A threonine on a β-strand lies in the middle of this site on the NERD domain-containing protein from Acidihalobacter, with several arginines and a tryptophan nearby. The binder is a 64-residue miniprotein. None of the designs here has been made or assayed; their structures and binding effects are all computed.

Target sequence: MYRKHYAPWFGNLATMTACLFAGTLMLAEWSLGNTSEMTPVYGGALLLVAWYAYRQYVRRAYGKVVERRAQRALKRAAAHTHWQARFNVPCASGGDIDALLIGADGRRVSVEIKSWSGLRVARGQLVKLNGKPPFGDPIGQALREGQSTGAWPLLWLPAAGRRGRFTYRGVMIVMGDASYLMQVLGRY

Starting binder: MLRIRARRLYALGEDENGEYWIEYEDRDGKRQTLYLDREGAKAVIANFESQGVPVSPVTLFFLR

In silico complex, binder last:
Amino acid sequence: MYRKHYAPWFGNLATMTACLFAGTLMLAEWSLGNTSEMTPVYGGALLLVAWYAYRQYVRRAYGKVVERRAQRALKRAAAHTHWQARFNVPCASGGDIDALLIGADGRRVSVEIKSWSGLRVARGQLVKLNGKPPFGDPIGQALREGQSTGAWPLLWLPAAGRRGRFTYRGVMIVMGDASYLMQVLGRY
Amino acid sequence: MLRIRARRLYALGEDENGEYWIEYEDRDGKRQTLYLDREGAKAVIANFESQGVPVSPVTLFFLR
């Protein structure tokens, strides 16, 4: 059964398609003078639902596209180093760890990939570049994944606009492309 | 050597100019930020360890 990764996306696509079609037809019938005065209200409402469903689909798909691209780029970058990269590693707490890097000395780094454009620390709090806290608990997630694999937790933002690195509550945060991540790890 | 009294280390990072910054909680529970060169940051973190302030192995390797 292949529904675990993609099933929510198809629901939004189906909703978008149905509402776009029905809404367009209702507005076309209204423009031809064949319908009641309520027809454009219902047609317009359907098109707004279609737009909302489209926005939800794009948001969900973007994160997965960034993650897959990042994993492929990391595989290529790590191939030129002493780090072995394993991807989508099962986690004892449930779910998958996006990447696990294993060094020649046996050191392990668990990598959680996020599509965000950046993170910073403001007054002791981890925030996105817009000043709002990141969704969920990314530090707690990274710590749990590191603990379950005996690995050092790392949070990687490959889509970030500026390179940067810092530690926050025992998690290393790296913003930049895969070559930058391997440069950071090579210092260690 | 500066003696900095702390209860908890929140974050340690390197800015674009190569200067380090440390965010920590002082003994009064207030959040403080220091800006230091690399050797100053190492000294402050070593001082935190001597006080019993928890410092992650990840943070120690960040400074290596």

Initially, the binder's first strand pairs with the target backbone around T167, while its second helix lies against target W152, M172 and Y188. Each mutant is compared with the parent sequence, meaning the best design up to that point. All replacements are in the binder.

L12R changes a first-strand leucine whose backbone hydrogen-bonds to target T167. The mutant ranks far lower, and no reliable bound arrangement emerges. Arginine keeps the same backbone groups, so the fault presumably lies with its long, charged side chain, perhaps ill suited to this arginine-rich surface.

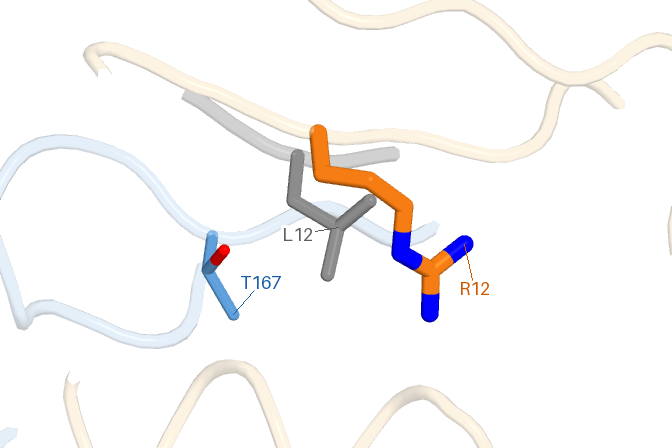
L12R near target T167, with the old side chain in gray, the new one in orange and target residues in blue. The close-ups each come from a single predicted structure, whose polar contacts are dashed; the discussion ignores those that don't recur across predictions.

L12H+F62W alters the same leucine and a second-helix phenylalanine that contacts target R165, F166, T167 and M172 and hydrogen-bonds to the Y188 backbone. The pair is predicted to be damaging, and the binder's placement becomes uncertain. Either the polar histidine or the bulkier tryptophan could be responsible.

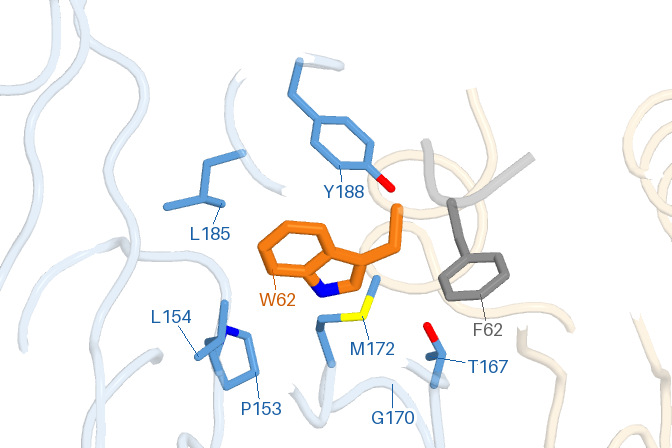
F62W among target residues including T167, M172 and Y188.

In G13H+R64Y, the first-strand glycine only grazes target R165 and F166, while the terminal arginine rests against target Y188, near the like-charged R107. Predicted binding is much weaker, with no dependable model of the complex. A ring replacing glycine might crowd the paired strands, although the two effects cannot be separated.

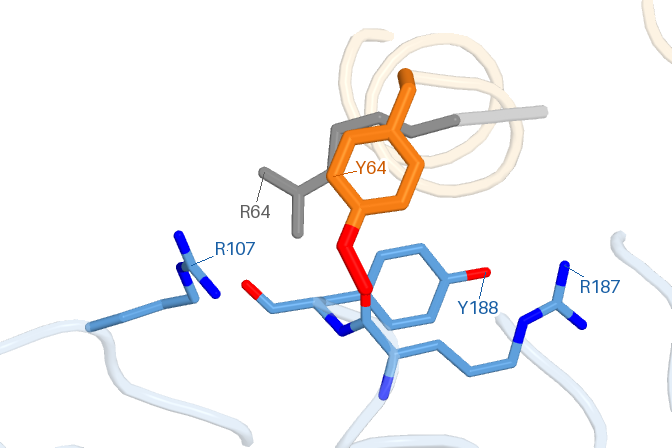
R64Y with target R107, R187 and Y188.

R31V+F62M replaces a third-strand arginine at the fringe of target R123 and G124, along with the phenylalanine over target R165 to T167 and M172. This mutant ranks far higher and becomes the parent sequence. V31 now lies against R123, and M62 retains R165, F166 and T167. Removing a positive charge beside R123 may help, as may a more flexible hydrophobic side chain at 62.

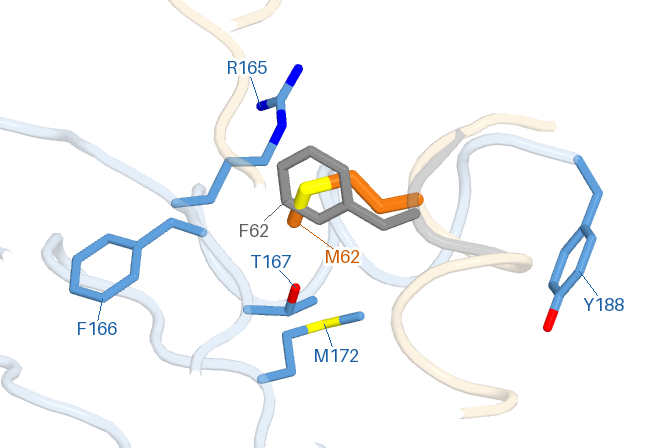
F62M with target R165, F166, T167, M172 and Y188.

A11L enlarges a first-strand alanine that sits against target V121 and Y168. The replacement is predicted to be severely damaging, and the binder cannot be placed reliably. The space probably accommodates a methyl group but little more.

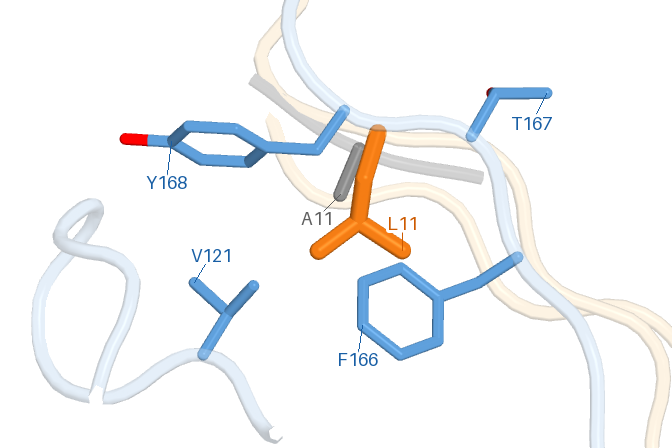
A11L with target V121, F166, T167 and Y168.

S56D+F61R changes a loop serine that skims target G170 and a second-helix phenylalanine in contact with target W152, M172 and Y188. The combination is predicted to be advantageous and is carried forward. D56 settles against G170, while R61 contacts R107 and Y188 and hydrogen-bonds to the Y188 backbone. These gains, perhaps aided by aspartate's charge, apparently outweigh R61's nearness to another arginine and the loss of contacts including binder Y10's backbone bond to target R169.

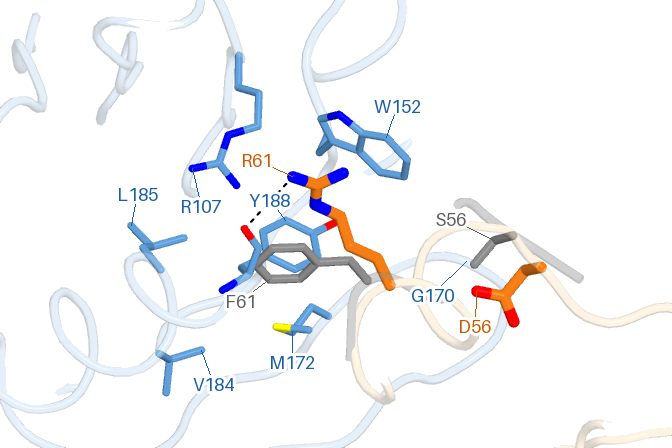
S56D+F61R among target residues including R107, W152, G170 and Y188.

E23D shortens a second-strand glutamate that touches target V121 and hydrogen-bonds to the backbone of R123 and G124. The mutant is predicted to bind more weakly. D23 keeps V121 and G124 but loses the R123 bond, and although binder Y10 and A11 regain contacts, glutamate's extra reach seems to matter more.

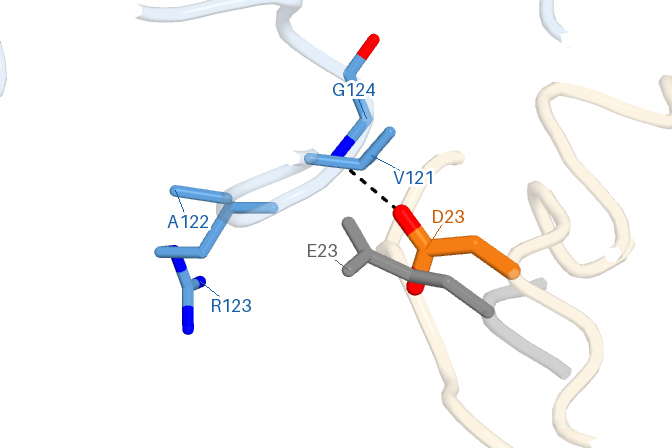
E23D with target V121, A122, R123 and G124.

L12Q+E14L replaces the leucine paired with target T167 and a first-strand glutamate that bonds to the target R165 backbone and forms salt bridges with R165 and R187. It ranks far lower, leaving the mode of binding unresolved. Leucine cannot make those salt bridges, but the change at 12 could also account for the drop.

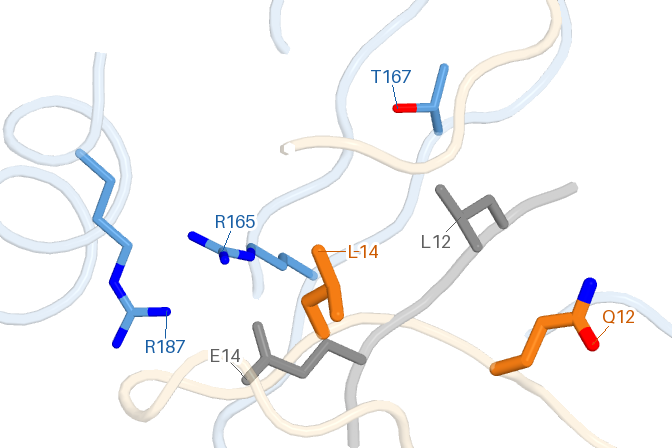
L12Q+E14L with target R165, T167 and R187.

D56S+R61M restores serine beside target G170 and removes the arginine that contacts target R107 and Y188. The predicted damage is large. S56 scarcely reaches G170, M61 meets W152 and Y188 without the hydrogen bond, and binder E16 loses a salt bridge to target R162. This supports the D56 and R61 pair without showing which member matters more.

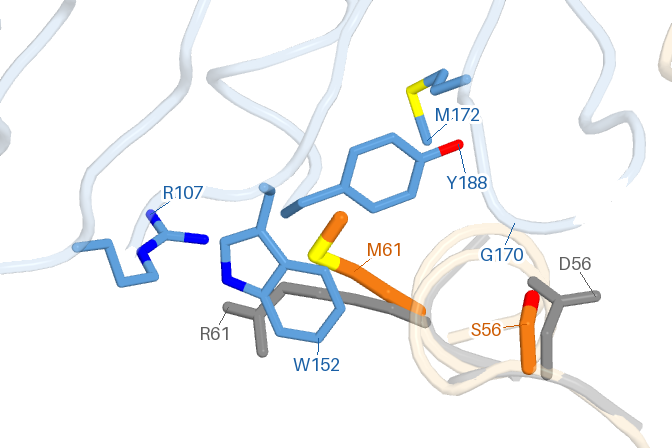
D56S+R61M with target R107, W152, G170, M172 and Y188.

L12N puts a small amide at the position hydrogen-bonded to target T167. Binding is predicted to weaken sharply. The backbone pairing survives, but N12 loses an additional bond to T167, as does binder T59. Leucine may help to seat both strand and helix around the threonine.

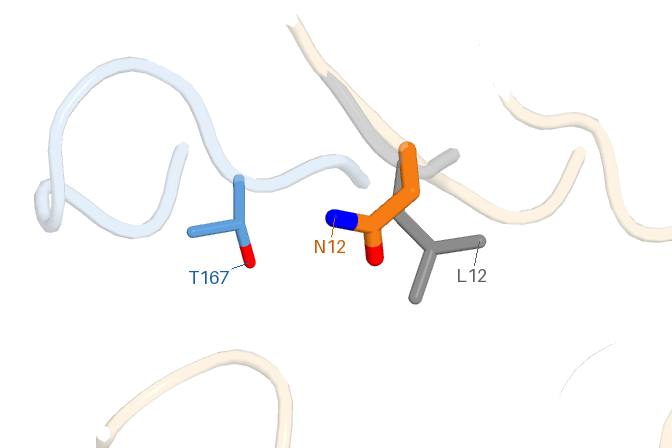
L12N beside target T167.

With L12F, an aromatic ring replaces the leucine opposite target T167. The mutant ranks well below the parent sequence, a large drop. The T167 bonds persist and binder Y10 engages target R169, but binder V58 loses target G170 and M62 loses R165. Hydrophobicity alone is evidently insufficient; the results at 12 suggest a need for leucine's particular size and shape.

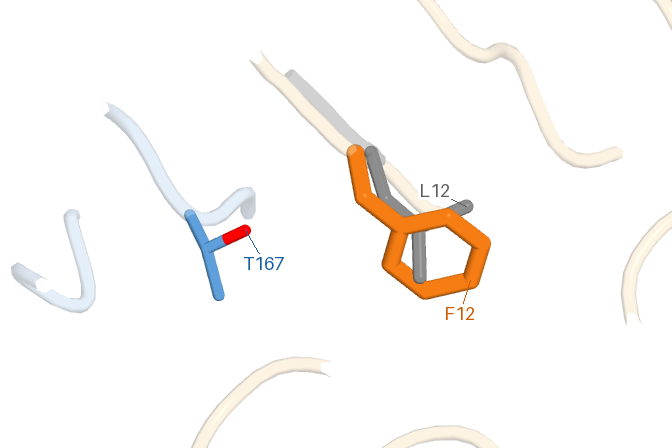
L12F beside target T167.

V58A trims a second-helix valine that touches target W152, T167, G170 and M172. Tighter binding is predicted, and the replacement enters the parent sequence. A58 keeps only T167 and G170, and binder P57 leaves W152, but M62 gains T167 and R61 is no longer close to target R107. The smaller side chain may let the helix settle more favorably.

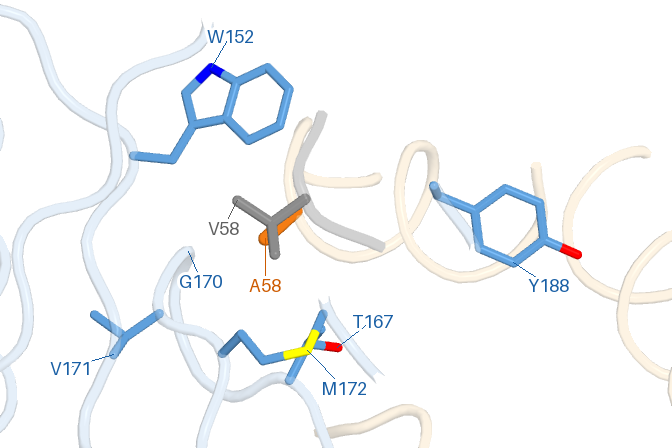
V58A among target residues including W152, T167, G170 and M172.

Q32R+R64A changes a third-strand glutamine and the terminal arginine, neither in sustained contact with the target at this stage. The pair is predicted to be tolerated, with no clear gain, and is not retained. The new residues also stay off the interface, which probably explains the unchanged standing.

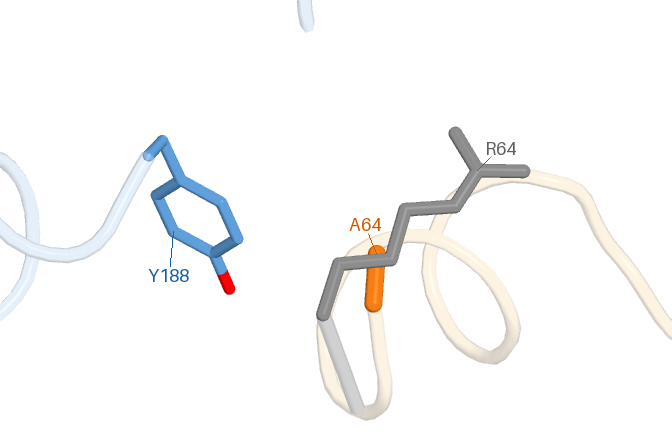
R64A with target Y188.

E16G+E23T removes a loop glutamate that lies along target R162 and R163 and bonds to the R163 backbone, together with the glutamate bonded to target R123 and G124. The mutant ranks lower. G16 disengages, T23 keeps only V121, and binder E14 loses its salt bridge to target R187. Lost hydrogen bonds and negative charge are the likely cost, though each replacement's share is unknown.

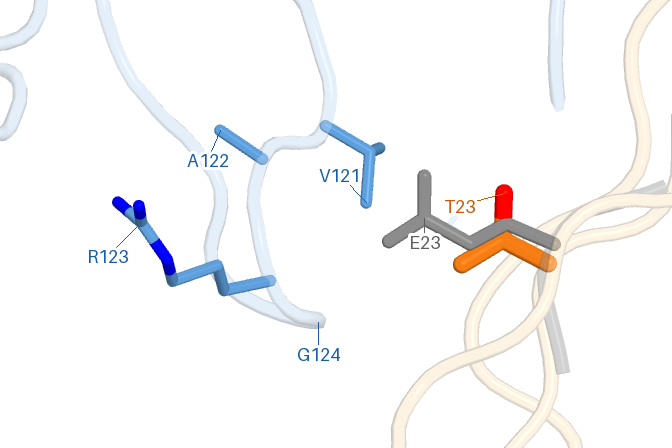
E23T with target V121, A122, R123 and G124.

L9F+A43E alters a first-strand leucine and a first-helix alanine, both without lasting target contacts. It ranks about level with the parent sequence, which is kept. Neither new side chain engages the target, so the added ring and charge seem to have nothing to act on.

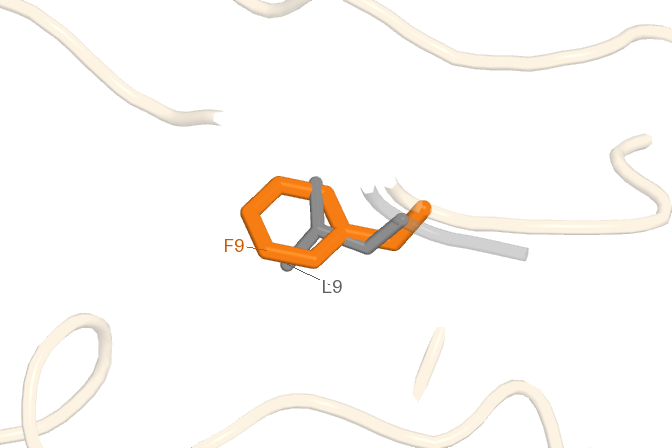
L9F, with no target residue near enough to be drawn.

In D15N+R61E, the first-strand aspartate lightly brushes target R163, and the arginine now lies against target W152. This mutant is predicted to bind more weakly. N15 remains peripheral, while E61 forms a salt bridge with target R107 and touches Y188. The new bridge apparently fails to offset other changes, possibly the lost charge at 15, the departure of residue 61 from W152, or binder M62's loss of target M172.

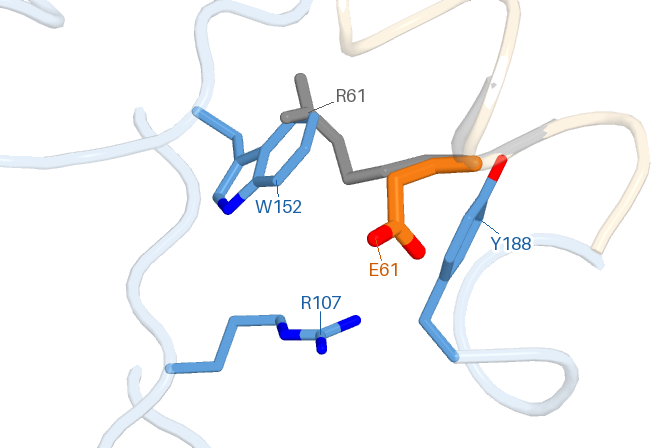
R61E with target R107, W152 and Y188.

M62F+R64A returns phenylalanine to the position contacting target R165, T167 and M172, and shortens the disengaged terminal arginine. The combination is predicted to be damaging. F62 keeps those partners and adds F166, so contacts alone do not explain the result. Because R64A was tolerated alongside Q32R, the rigid ring at 62 is the likelier cause.

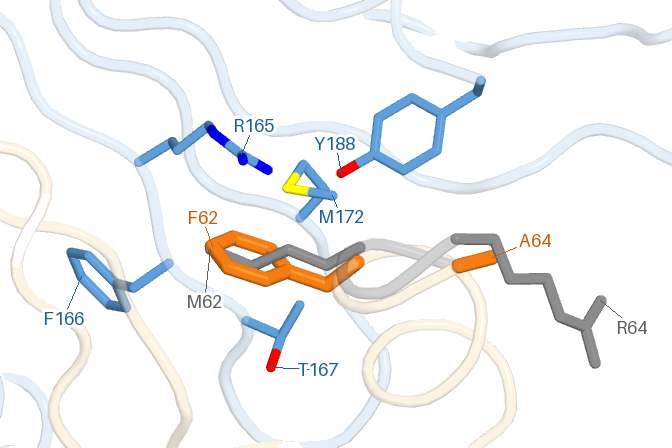
M62F+R64A with target R165, F166, T167, M172 and Y188.

The best design overall carries R31V+S56D+V58A+F61R+F62M. It ranks far higher than the starting binder, and its interface is predicted with confidence.

Final binder: MLRIRARRLYALGEDENGEYWIEYEDRDGKVQTLYLDREGAKAVIANFESQGVPVDPATLRMLR

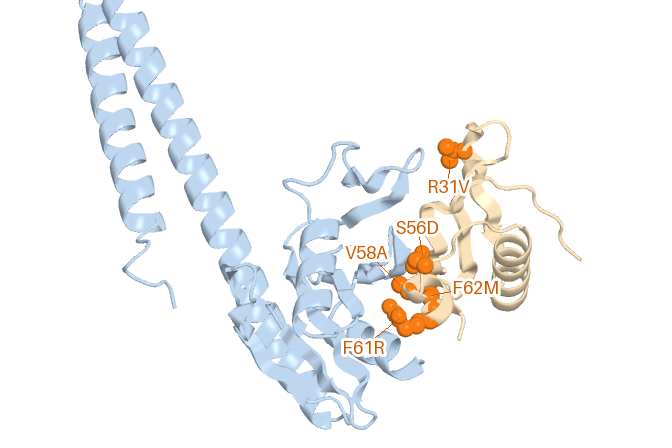
The final complex, with the target in pale blue, the binder in pale orange and side chains that differ from the start as orange spheres.

The predictions favor a binder strand paired with target R165 to T167, with a small alanine at binder position 11 against target V121 and leucine at 12. Glutamates at binder positions 14, 16 and 23 suit the surroundings: E14 bridges to target R165 and R187, E16 lies along R162 and R163, and E23 reaches the backbone of R123 and G124. In and just before the binder's second helix, the favored set is D56 and a small A58 at target G170, T59 bonded to T167, R61 against W152, and a flexible M62 over R165, T167 and M172. Binder V31 beside target R123 also belongs to the favored set, though it, D56, R61 and M62 were each introduced with another replacement.

The predictions argue against extra bulk at binder positions 11 and 58, polar or aromatic substitutes for L12, shortening E23 and, less directly, a ring at 62 or removal of E14 and E16. An added contact, even a salt bridge, does not guarantee better predicted binding, and the replacements tried away from the interface make little difference.